The target is a PIN domain-containing protein from Bacteria candidate phyla.

Target sequence: MLKVVLDTNQLVSSLLSTRGLQRQLIDAWRQRAFLLLLVPGQIDELAEILSRPKIKKRYRIDPRDREAFLQLFRLDTVLLPHMTAPGVCRDPDDDYLLGCAAAGRADYLVTGDEDLLSIGRYRDVTILSARDFLAIIAR

Starting binder: MRDYTEEEKKALIRLKERAYRLLSEEGLAAAVHVRKDSKIIEIGVDIDGREFELASENPEELIEALREIAEELAQ

A model of the two together, with the target as the first chain:
Amino acid sequence: MLKVVLDTNQLVSSLLSTRGLQRQLIDAWRQRAFLLLLVPGQIDELAEILSRPKIKKRYRIDPRDREAFLQLFRLDTVLLPHMTAPGVCRDPDDDYLLGCAAAGRADYLVTGDEDLLSIGRYRDVTILSARDFLAIIAR
Amino acid sequence: MRDYTEEEKKALIRLKERAYRLLSEEGLAAAVHVRKDSKIIEIGVDIDGREFELASENPEELIEALREIAEELAQ
């Protein structure tokens, strides 16, 4: 089964979207099309983002639904080990994400970040957009 | 998704976190996942590409087994 890291924005968008590519990402994960790997701290970051008043107001998130989503991510994912940043990206958060993805032997890192996308590949990790990733698993 | 009761979800999440913390405290970089099938609880860990799959009905036995593995590898 493909091992995939989603950047935090992809995780948030996949949970909040009702249609489109991000909805397809969450559906594919729930249908076990890939194994979702989490970098240390992503769950806490996701929980923080989902608790922001602007996000709750815009998407009308019921607190029970929020907790159910967080439980799904805590339970049905592989928690990766902490890694020191490899020094490949200017943004330390992107660098940490990529370092953990590589150490965890992820096949893909899915992101919308142009800096990460411009790297293309780091070790055995292919960095690509949600659109390109979904095209791969659709074959 | 697995059909876990709410109590089973909480217990599995806690166990996953315990396992992860134990291995981290021993200085081991490990990927950790958990699942339960009927009464059998399974913990999978990947430490530097070495995979260990542990199964027991008793979560404390899983933690003790992980501790033994961690002590062996941390030497």
């Amino acid at each position: 089964m493909l091992k995939v890291v989603l950047d935090t924005n992809q995780l948030v968008s996949s949970l909040l979207s009702t249609r489109g590519l991000q909805r397809q990402l969450i559906d594919a994960w729930r249908q076990r099309a890939f194994l979702l790997l989490l970098v240390p701290g992503q769950i806490d970051e996701l929980a923080e983002i989902l608790s922001r008043p602007k996000i709750k107001k815009r998407y009308r998130i019921d607190p029970r639904d929020r907790e159910a989503f967080l439980q799904l991510f805590r339970l049905d994912t592989v928690l990766l080990p902490h890694m020191t940043a490899p020094g490949v990206c200017r943004d330390p958060d992107d660098d940490y994400l990529l370092g953990c993805a590589a150490a965890g032997r992820a096949d893909y890192l899915v992101t919308g970040d142009e800096d990460l996308l411009s790297i293309g590949r780091y070790r055995d990790v292919t960095i690509l957009s949600a659109r390109d990733f979904l095209a791969i698993i659709a074959r | 998704m697995r059909d876990y009761t709410e109590e089973e979800k909480k217990a599995l999440i806690r166990l996953k976190e315990r396992a992860y913390r134990l291995l981290s405290e021993e200085g081991l970089a490990a990927a950790v996942h958990v699942r339960k099938d009927s009464k059998i609880i399974e913990i999978g860990v990947d430490i530097d590409g070495r995979e260990f799959e542990l199964a027991s009905e008793n979560p404390e036995e899983l933690i003790e087994a992980l501790r033994e593995i961690a002590e062996e590898l941390a030497q």

All structures and binding changes here are computational predictions, not measurements.

## Design 1: A31→Y

A31, on the binder's first strand, rests against target L80. What is the binding outcome of A31→Y?

Prediction: A large reduction, so the starting binder remains the baseline, the best design so far. No reliable bound arrangement emerges, probably because a tyrosine ring needs more room than this site offers.

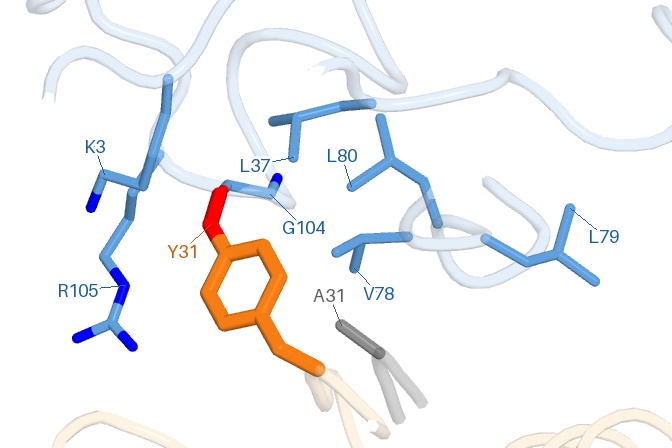
A31→Y near target V78, L79 and L80, with the old side chain gray, the new one orange and the target blue. These views use one predicted model apiece and draw its polar contacts as dashes; the description keeps to bonds found in a majority of the models.

## Design 2: A29→F, D48→Q

In the binder's loops, A29 touches target P81 and D48 has no lasting target contact. Does the A29→F, D48→Q variant outperform the baseline?

Prediction: No, it underperforms and is dropped. Its placement is uncertain. Phenylalanine may crowd target P81, or the lost negative charge may matter.

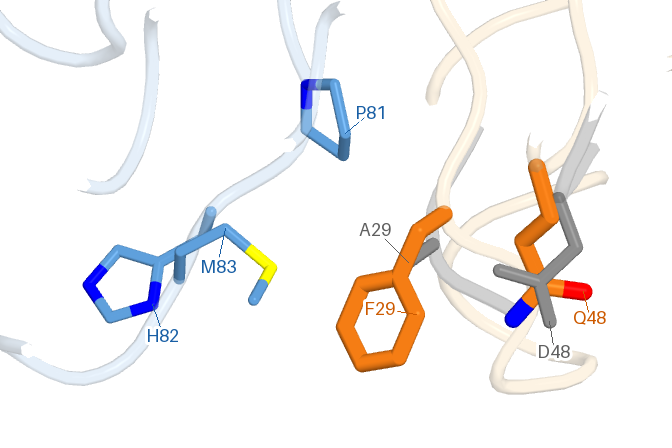
A29→F and D48→Q, with target P81, H82 and M83.

## Design 3: Y20→F, D48→W

Y20, on the binder's first helix, lies against target L79, L80 and P81 and hydrogen-bonds to the L80 backbone. Binder D48 has no steady partner. Would Y20→F with D48→W make a poorer binder?

Prediction: Yes, a poorer one, with no dependable pose. Phenylalanine lacks the hydroxyl for that hydrogen bond, a plausible cause, though D48→W may contribute.

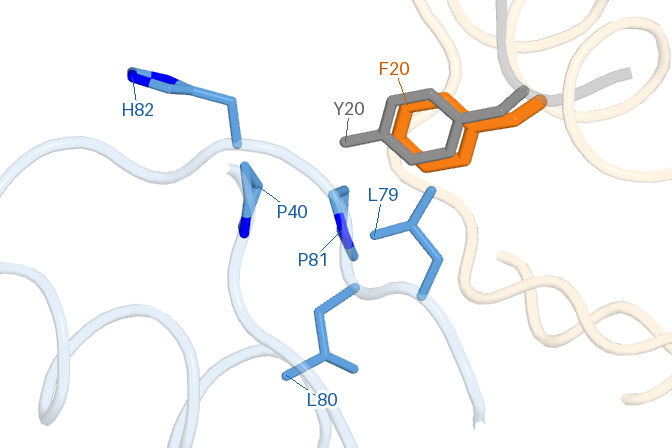
Y20→F beside target L79, L80 and P81.

## Design 4: L12→I, E61→D

Binder L12 meets target L75 from the first helix, while E61, on the second, makes no regular contact. What do L12→I and E61→D do to binding?

Prediction: No meaningful shift, and neither is kept. I12 still meets target L75, suggesting either hydrophobic shape serves. Binder K16 gains a hydrogen bond to the target's L75 backbone, while binder I13 loses its packing against target Q71.

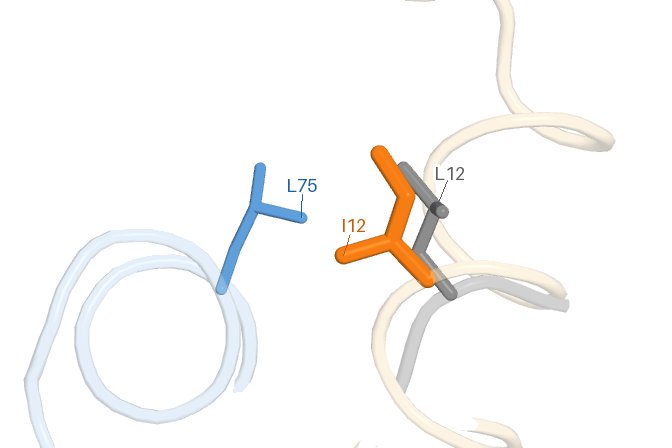
L12→I beside target L75.

## Design 5: S24→E, V45→I

Neither S24, on the binder's first helix, nor V45, on its second strand, steadily touches the target. Does the S24→E, V45→I variant outperform the baseline?

Prediction: Yes, it does, and becomes the baseline. E24 grazes target H82, and I45 still has no steady partner. So little contact does not explain the gain, and neither substitution can be credited alone.

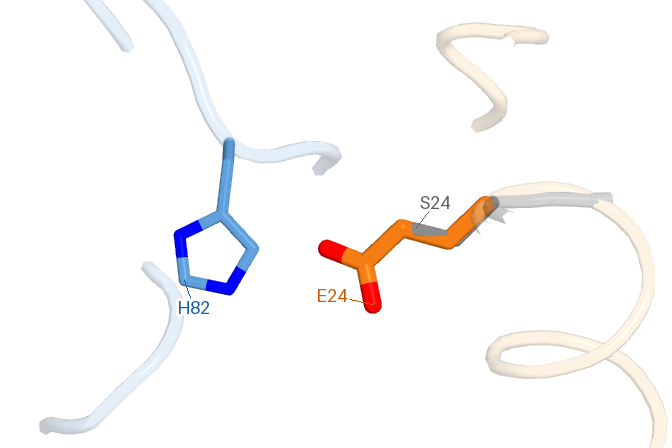
S24→E near target H82.

## Design 6: K10→Y, E24→D

On the binder's first helix, K10 brushes target Q71 and E24 grazes target H82. Suppose K10→Y and E24→D were present. Would binding be poorer?

Prediction: Yes, poorer, so the baseline stands. Y10 hydrogen-bonds to target Q71, but D24 loses target H82, perhaps because aspartate is shorter. An added hydrogen bond does not guarantee a better design.

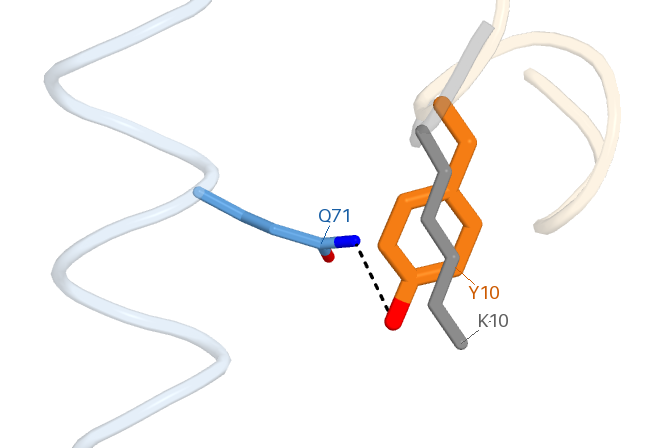
K10→Y beside target Q71.

## Design 7: E6→G, A31→D

Binder E6 lightly touches target Q71, and binder A31 rests on target L80. What is the binding outcome of E6→G with A31→D?

Prediction: A large reduction, with no settled pose. Aspartate may bury a charge against a hydrophobic surface, and glycine may loosen the first helix.

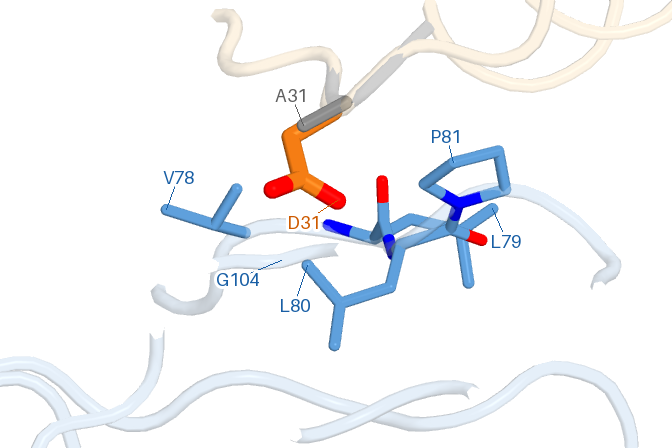
A31→D, overlaid on the baseline's pose, near target V78, L79 and L80.

## Design 8: Y20→L

Binder Y20 covers target L79, L80 and P81, and now hydrogen-bonds to the target backbone at both L80 and H82. Does Y20→L outperform the baseline?

Prediction: No, it falls far short and cannot be placed reliably. Hydrophobicity alone seems insufficient, since leucine offers neither the flat ring nor the hydroxyl.

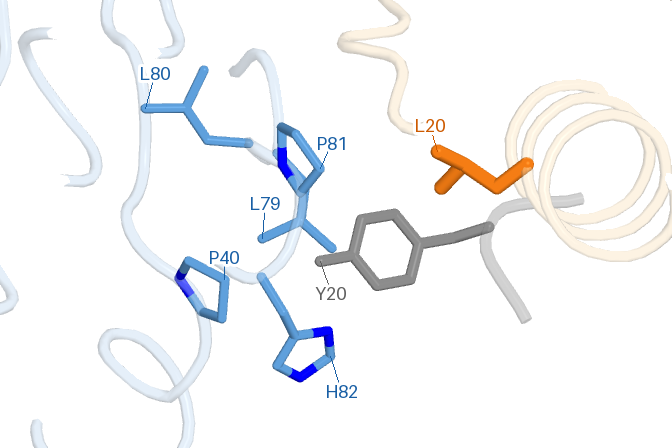
Y20→L beside target L79, L80, P81 and H82.

## Design 9: I13→Q, A29→V

Binder I13 nestles against Q71, R74 and L75 on a target helix, and binder A29 touches target P81. Would I13→Q with A29→V make a poorer binder?

Prediction: Yes, a much poorer one, with no convincing complex. Polar glutamine probably suits this packing site badly, although branched valine may also disturb the loop.

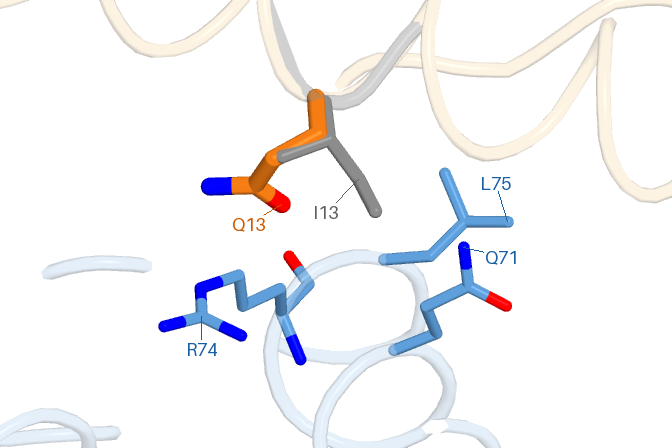
I13→Q, overlaid on the baseline's pose, with target Q71, R74 and L75.

## Design 10: K10→I, I13→Y

Binder K10 skims target Q71, while binder I13 contacts target Q71, R74 and L75. How does binding respond to K10→I and I13→Y?

Prediction: A large reduction. I10 still skims target Q71, but Y13 packs only against target R74. Binder L12 loses target L75, and binder K16 loses a hydrogen bond to target T77. The bulky ring may wedge the helices apart, though its effect is not isolated.

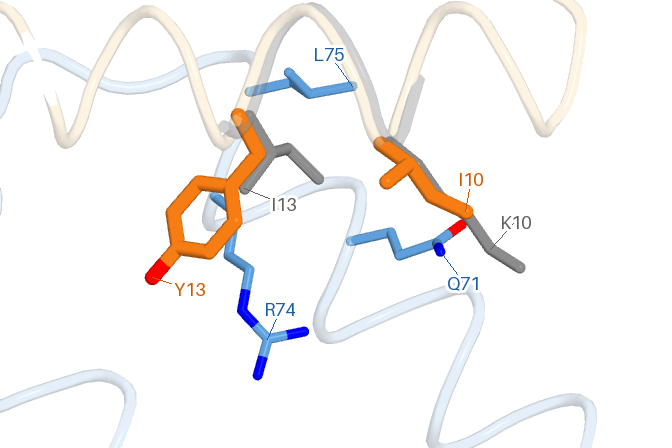
I13→Y and K10→I facing target Q71, R74 and L75.

## Design 11: V34→N

V34, on the binder's first strand, only just reaches target L75. Does V34→N outperform the baseline?

Prediction: No, it does far worse, and its pose is unresolved. That faint contact hardly explains the drop. Valine favors strands more than asparagine does, so it may support the binder's own fold.

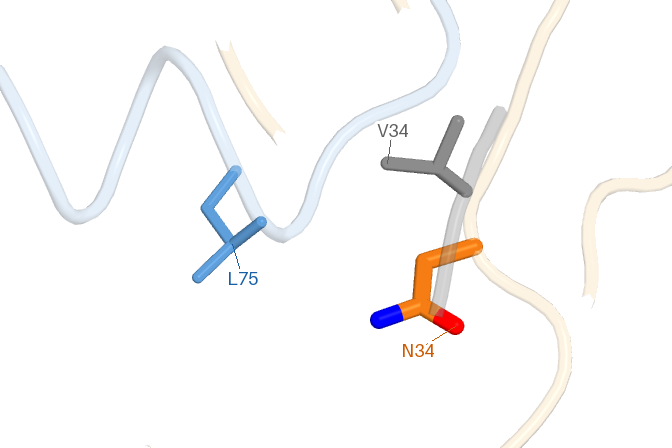
V34→N, overlaid on the baseline's pose, near target L75.

## Design 12: A29→P

Binder A29 lies against target P81, in the loop before the first strand. Suppose A29→P were present. Would this be a poorer binder?

Prediction: No, a better one, and the new baseline. P29 touches target P81 only lightly. Binder R2 no longer sits near the like-charged target R32, and binder Y20 loses its hydrogen bond to the target's H82 backbone. Proline may help by stiffening the loop in a suitable shape.

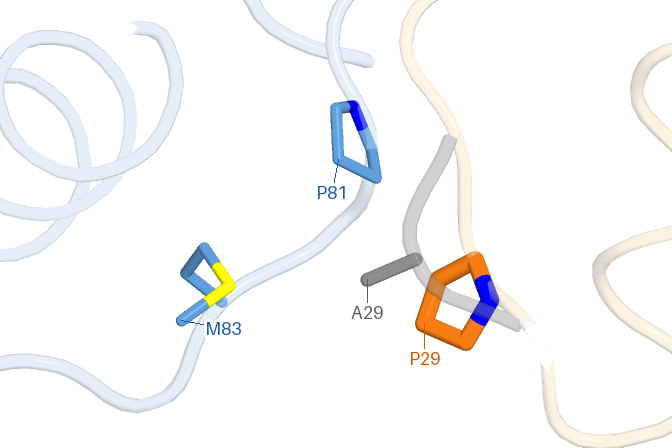
A29→P near target P81 and M83.

## Design 13: H33→Y, S38→P

Binder H33 leans on target V78 from the first strand, while S38, in a binder loop, has no steady partner. What is the binding outcome of H33→Y with S38→P?

Prediction: No meaningful shift, and neither is kept. Y33 leans on target V78 too and P38 adds no contact, so one ring apparently serves as well as the other.

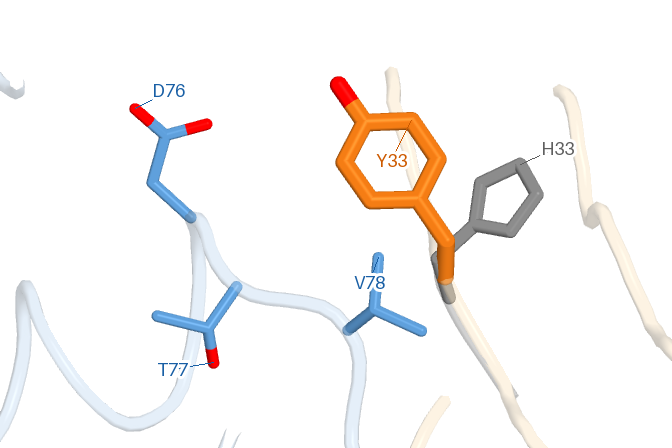
H33→Y beside target D76, T77 and V78.

## Design 14: D46→Q, G49→R

D46, on the binder's second strand, forms a salt bridge with target R105, which binder G49 grazes. Does the D46→Q, G49→R variant outperform the baseline?

Prediction: No, it greatly underperforms. Neither new residue holds a target contact. Binder M1 and Y4 lose their packing, although binder K36 gains target L75 and a salt bridge to target D76. Removing an acid and adding a positive charge near target R105 probably both hurt.

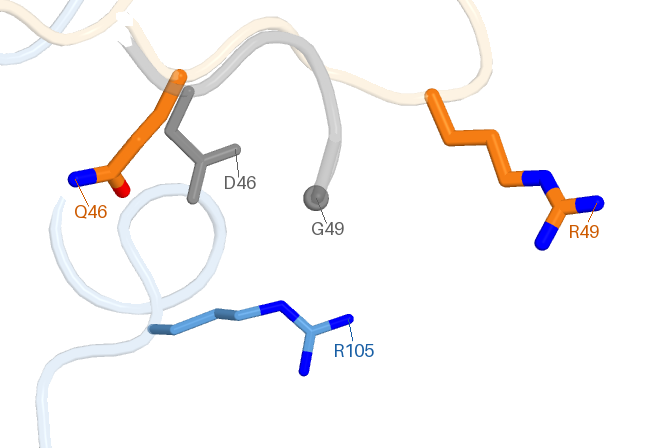
D46→Q and G49→R near target R105.

## Design 15: K10→E, V34→F

Binder K10 and V34 make glancing contacts with target Q71 and L75, respectively. Would K10→E with V34→F make a poorer binder?

Prediction: Yes, a much poorer one. E10 hydrogen-bonds to target Q71, F34 still only grazes target L75, and binder P29 settles onto target P81. However, binder M1 and Y4 lose target L72 and L75, and binder K36 nears the like-charged target R32. Phenylalanine's bulk may displace the binder's N-terminus, but K10→E could share the blame.

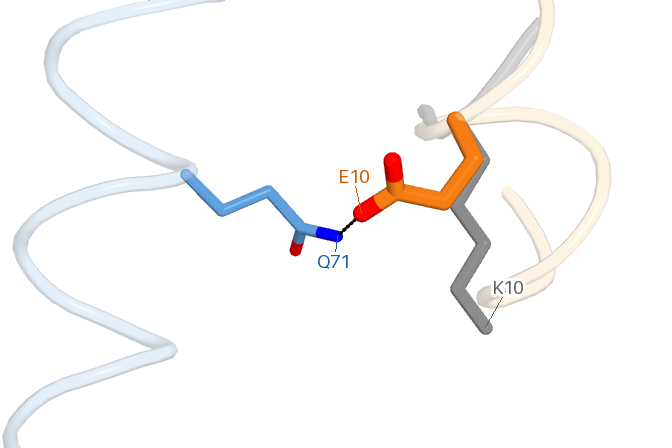
K10→E beside target Q71.

## Design 16: E6→P, K16→L

Binder E6 brushes target Q71. Binder K16 hydrogen-bonds to the target backbone at R74 and T77, and to that threonine's side chain. What do E6→P and K16→L do to binding?

Prediction: A large reduction. L16 merely grazes target R74 and P6 has no steady contact, although binder K9 gains target L72 and binder Y20 regains its bond to target H82. Leucine's side chain cannot donate hydrogen bonds, a likely cause, though proline may also disturb the helix.

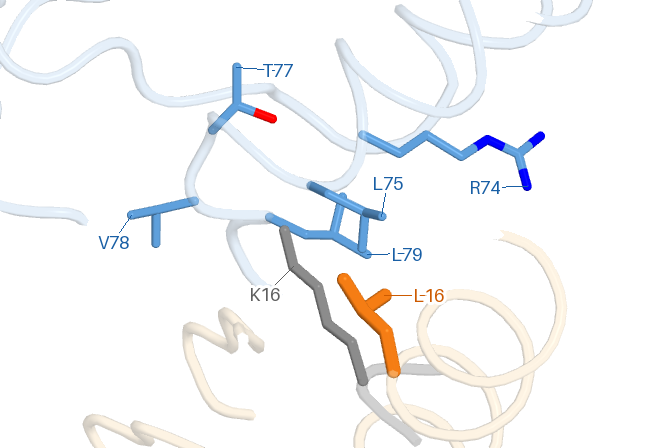
K16→L among target R74, L75, T77 and L79.

## Design 17: A30→M, A31→L

Binder A30 lightly touches target L79, L80 and P81, and binder A31 sits against target L80. Does the A30→M, A31→L variant outperform the baseline?

Prediction: No, it falls far behind, with no trustworthy pose. Larger side chains here, even hydrophobic ones, probably keep the binder's strand from approaching the target.

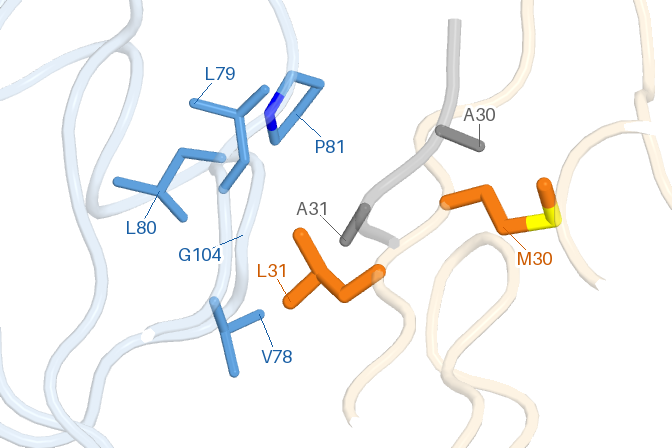
A31→L and A30→M near target L79, L80 and P81.

## Design 18: E17→F, H33→Q

E17, on the binder's first helix, scarcely reaches target R74, and binder H33 leans on target V78. Suppose E17→F and H33→Q were present. Would this be a poorer binder?

Prediction: No, a better one, and both are kept. F17 packs against target P40, R74 and L79, while Q33 retains target V78. Binder K16 adds contact with target L79 and a hydrogen bond to the target's L75 backbone. Binder Y20 trades target P81 for P40, and binder M1 loses target D76. The new ring plausibly fills a hydrophobic patch, though neither substitution is tested alone.

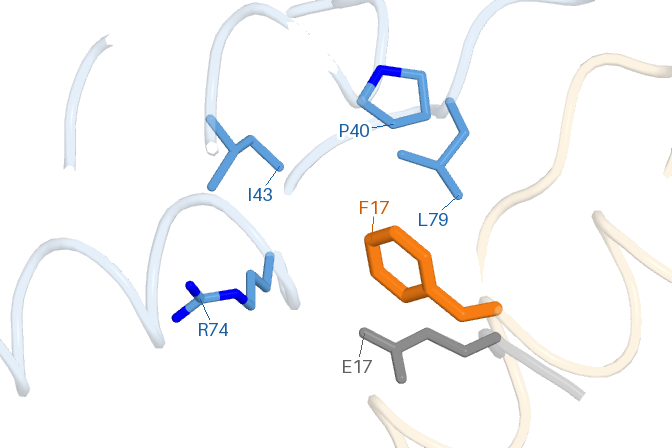
E17→F among target P40, I43, R74 and L79.

## What the predictions favor

Design 18 is the best overall and is predicted to bind far better than the start. It carries E17→F, S24→E, A29→P, H33→Q and V45→I.

Final binder: MRDYTEEEKKALIRLKFRAYRLLEEEGLPAAVQVRKDSKIIEIGIDIDGREFELASENPEELIEALREIAEELAQ

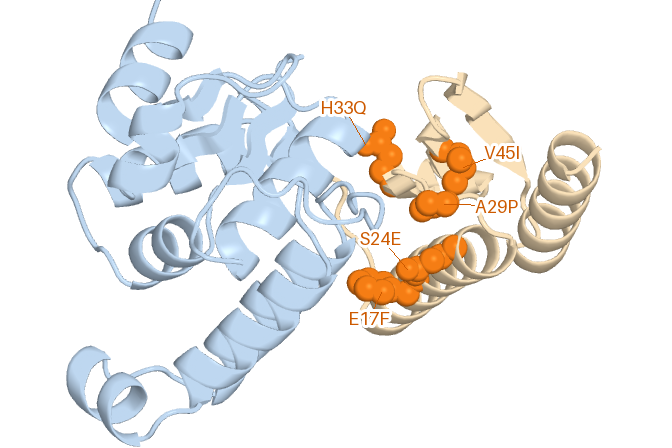
The final complex, with the target pale blue, the binder pale orange and the substituted side chains as orange spheres.

The predictions favor a binder that covers target L75 with Y4, K9, L12 and a compact, hydrophobic I13, and sets aromatic F17 and Y20 against target P40 and L79. Hydrogen bonds to the target backbone come from binder K16's amine, Y20's hydroxyl and V32's main chain. Binder acids D46 and E51 pair with target R105. Proline suits binder position 29, by target P81, while position 33 accepts several side chains against target V78.

The predictions argue against enlarging binder A31 or replacing Y20 or V34. Paired substitutions also caution, less conclusively, against polar or bulky residues at binder position 13, losing K16, and making the binder more positive near target R105.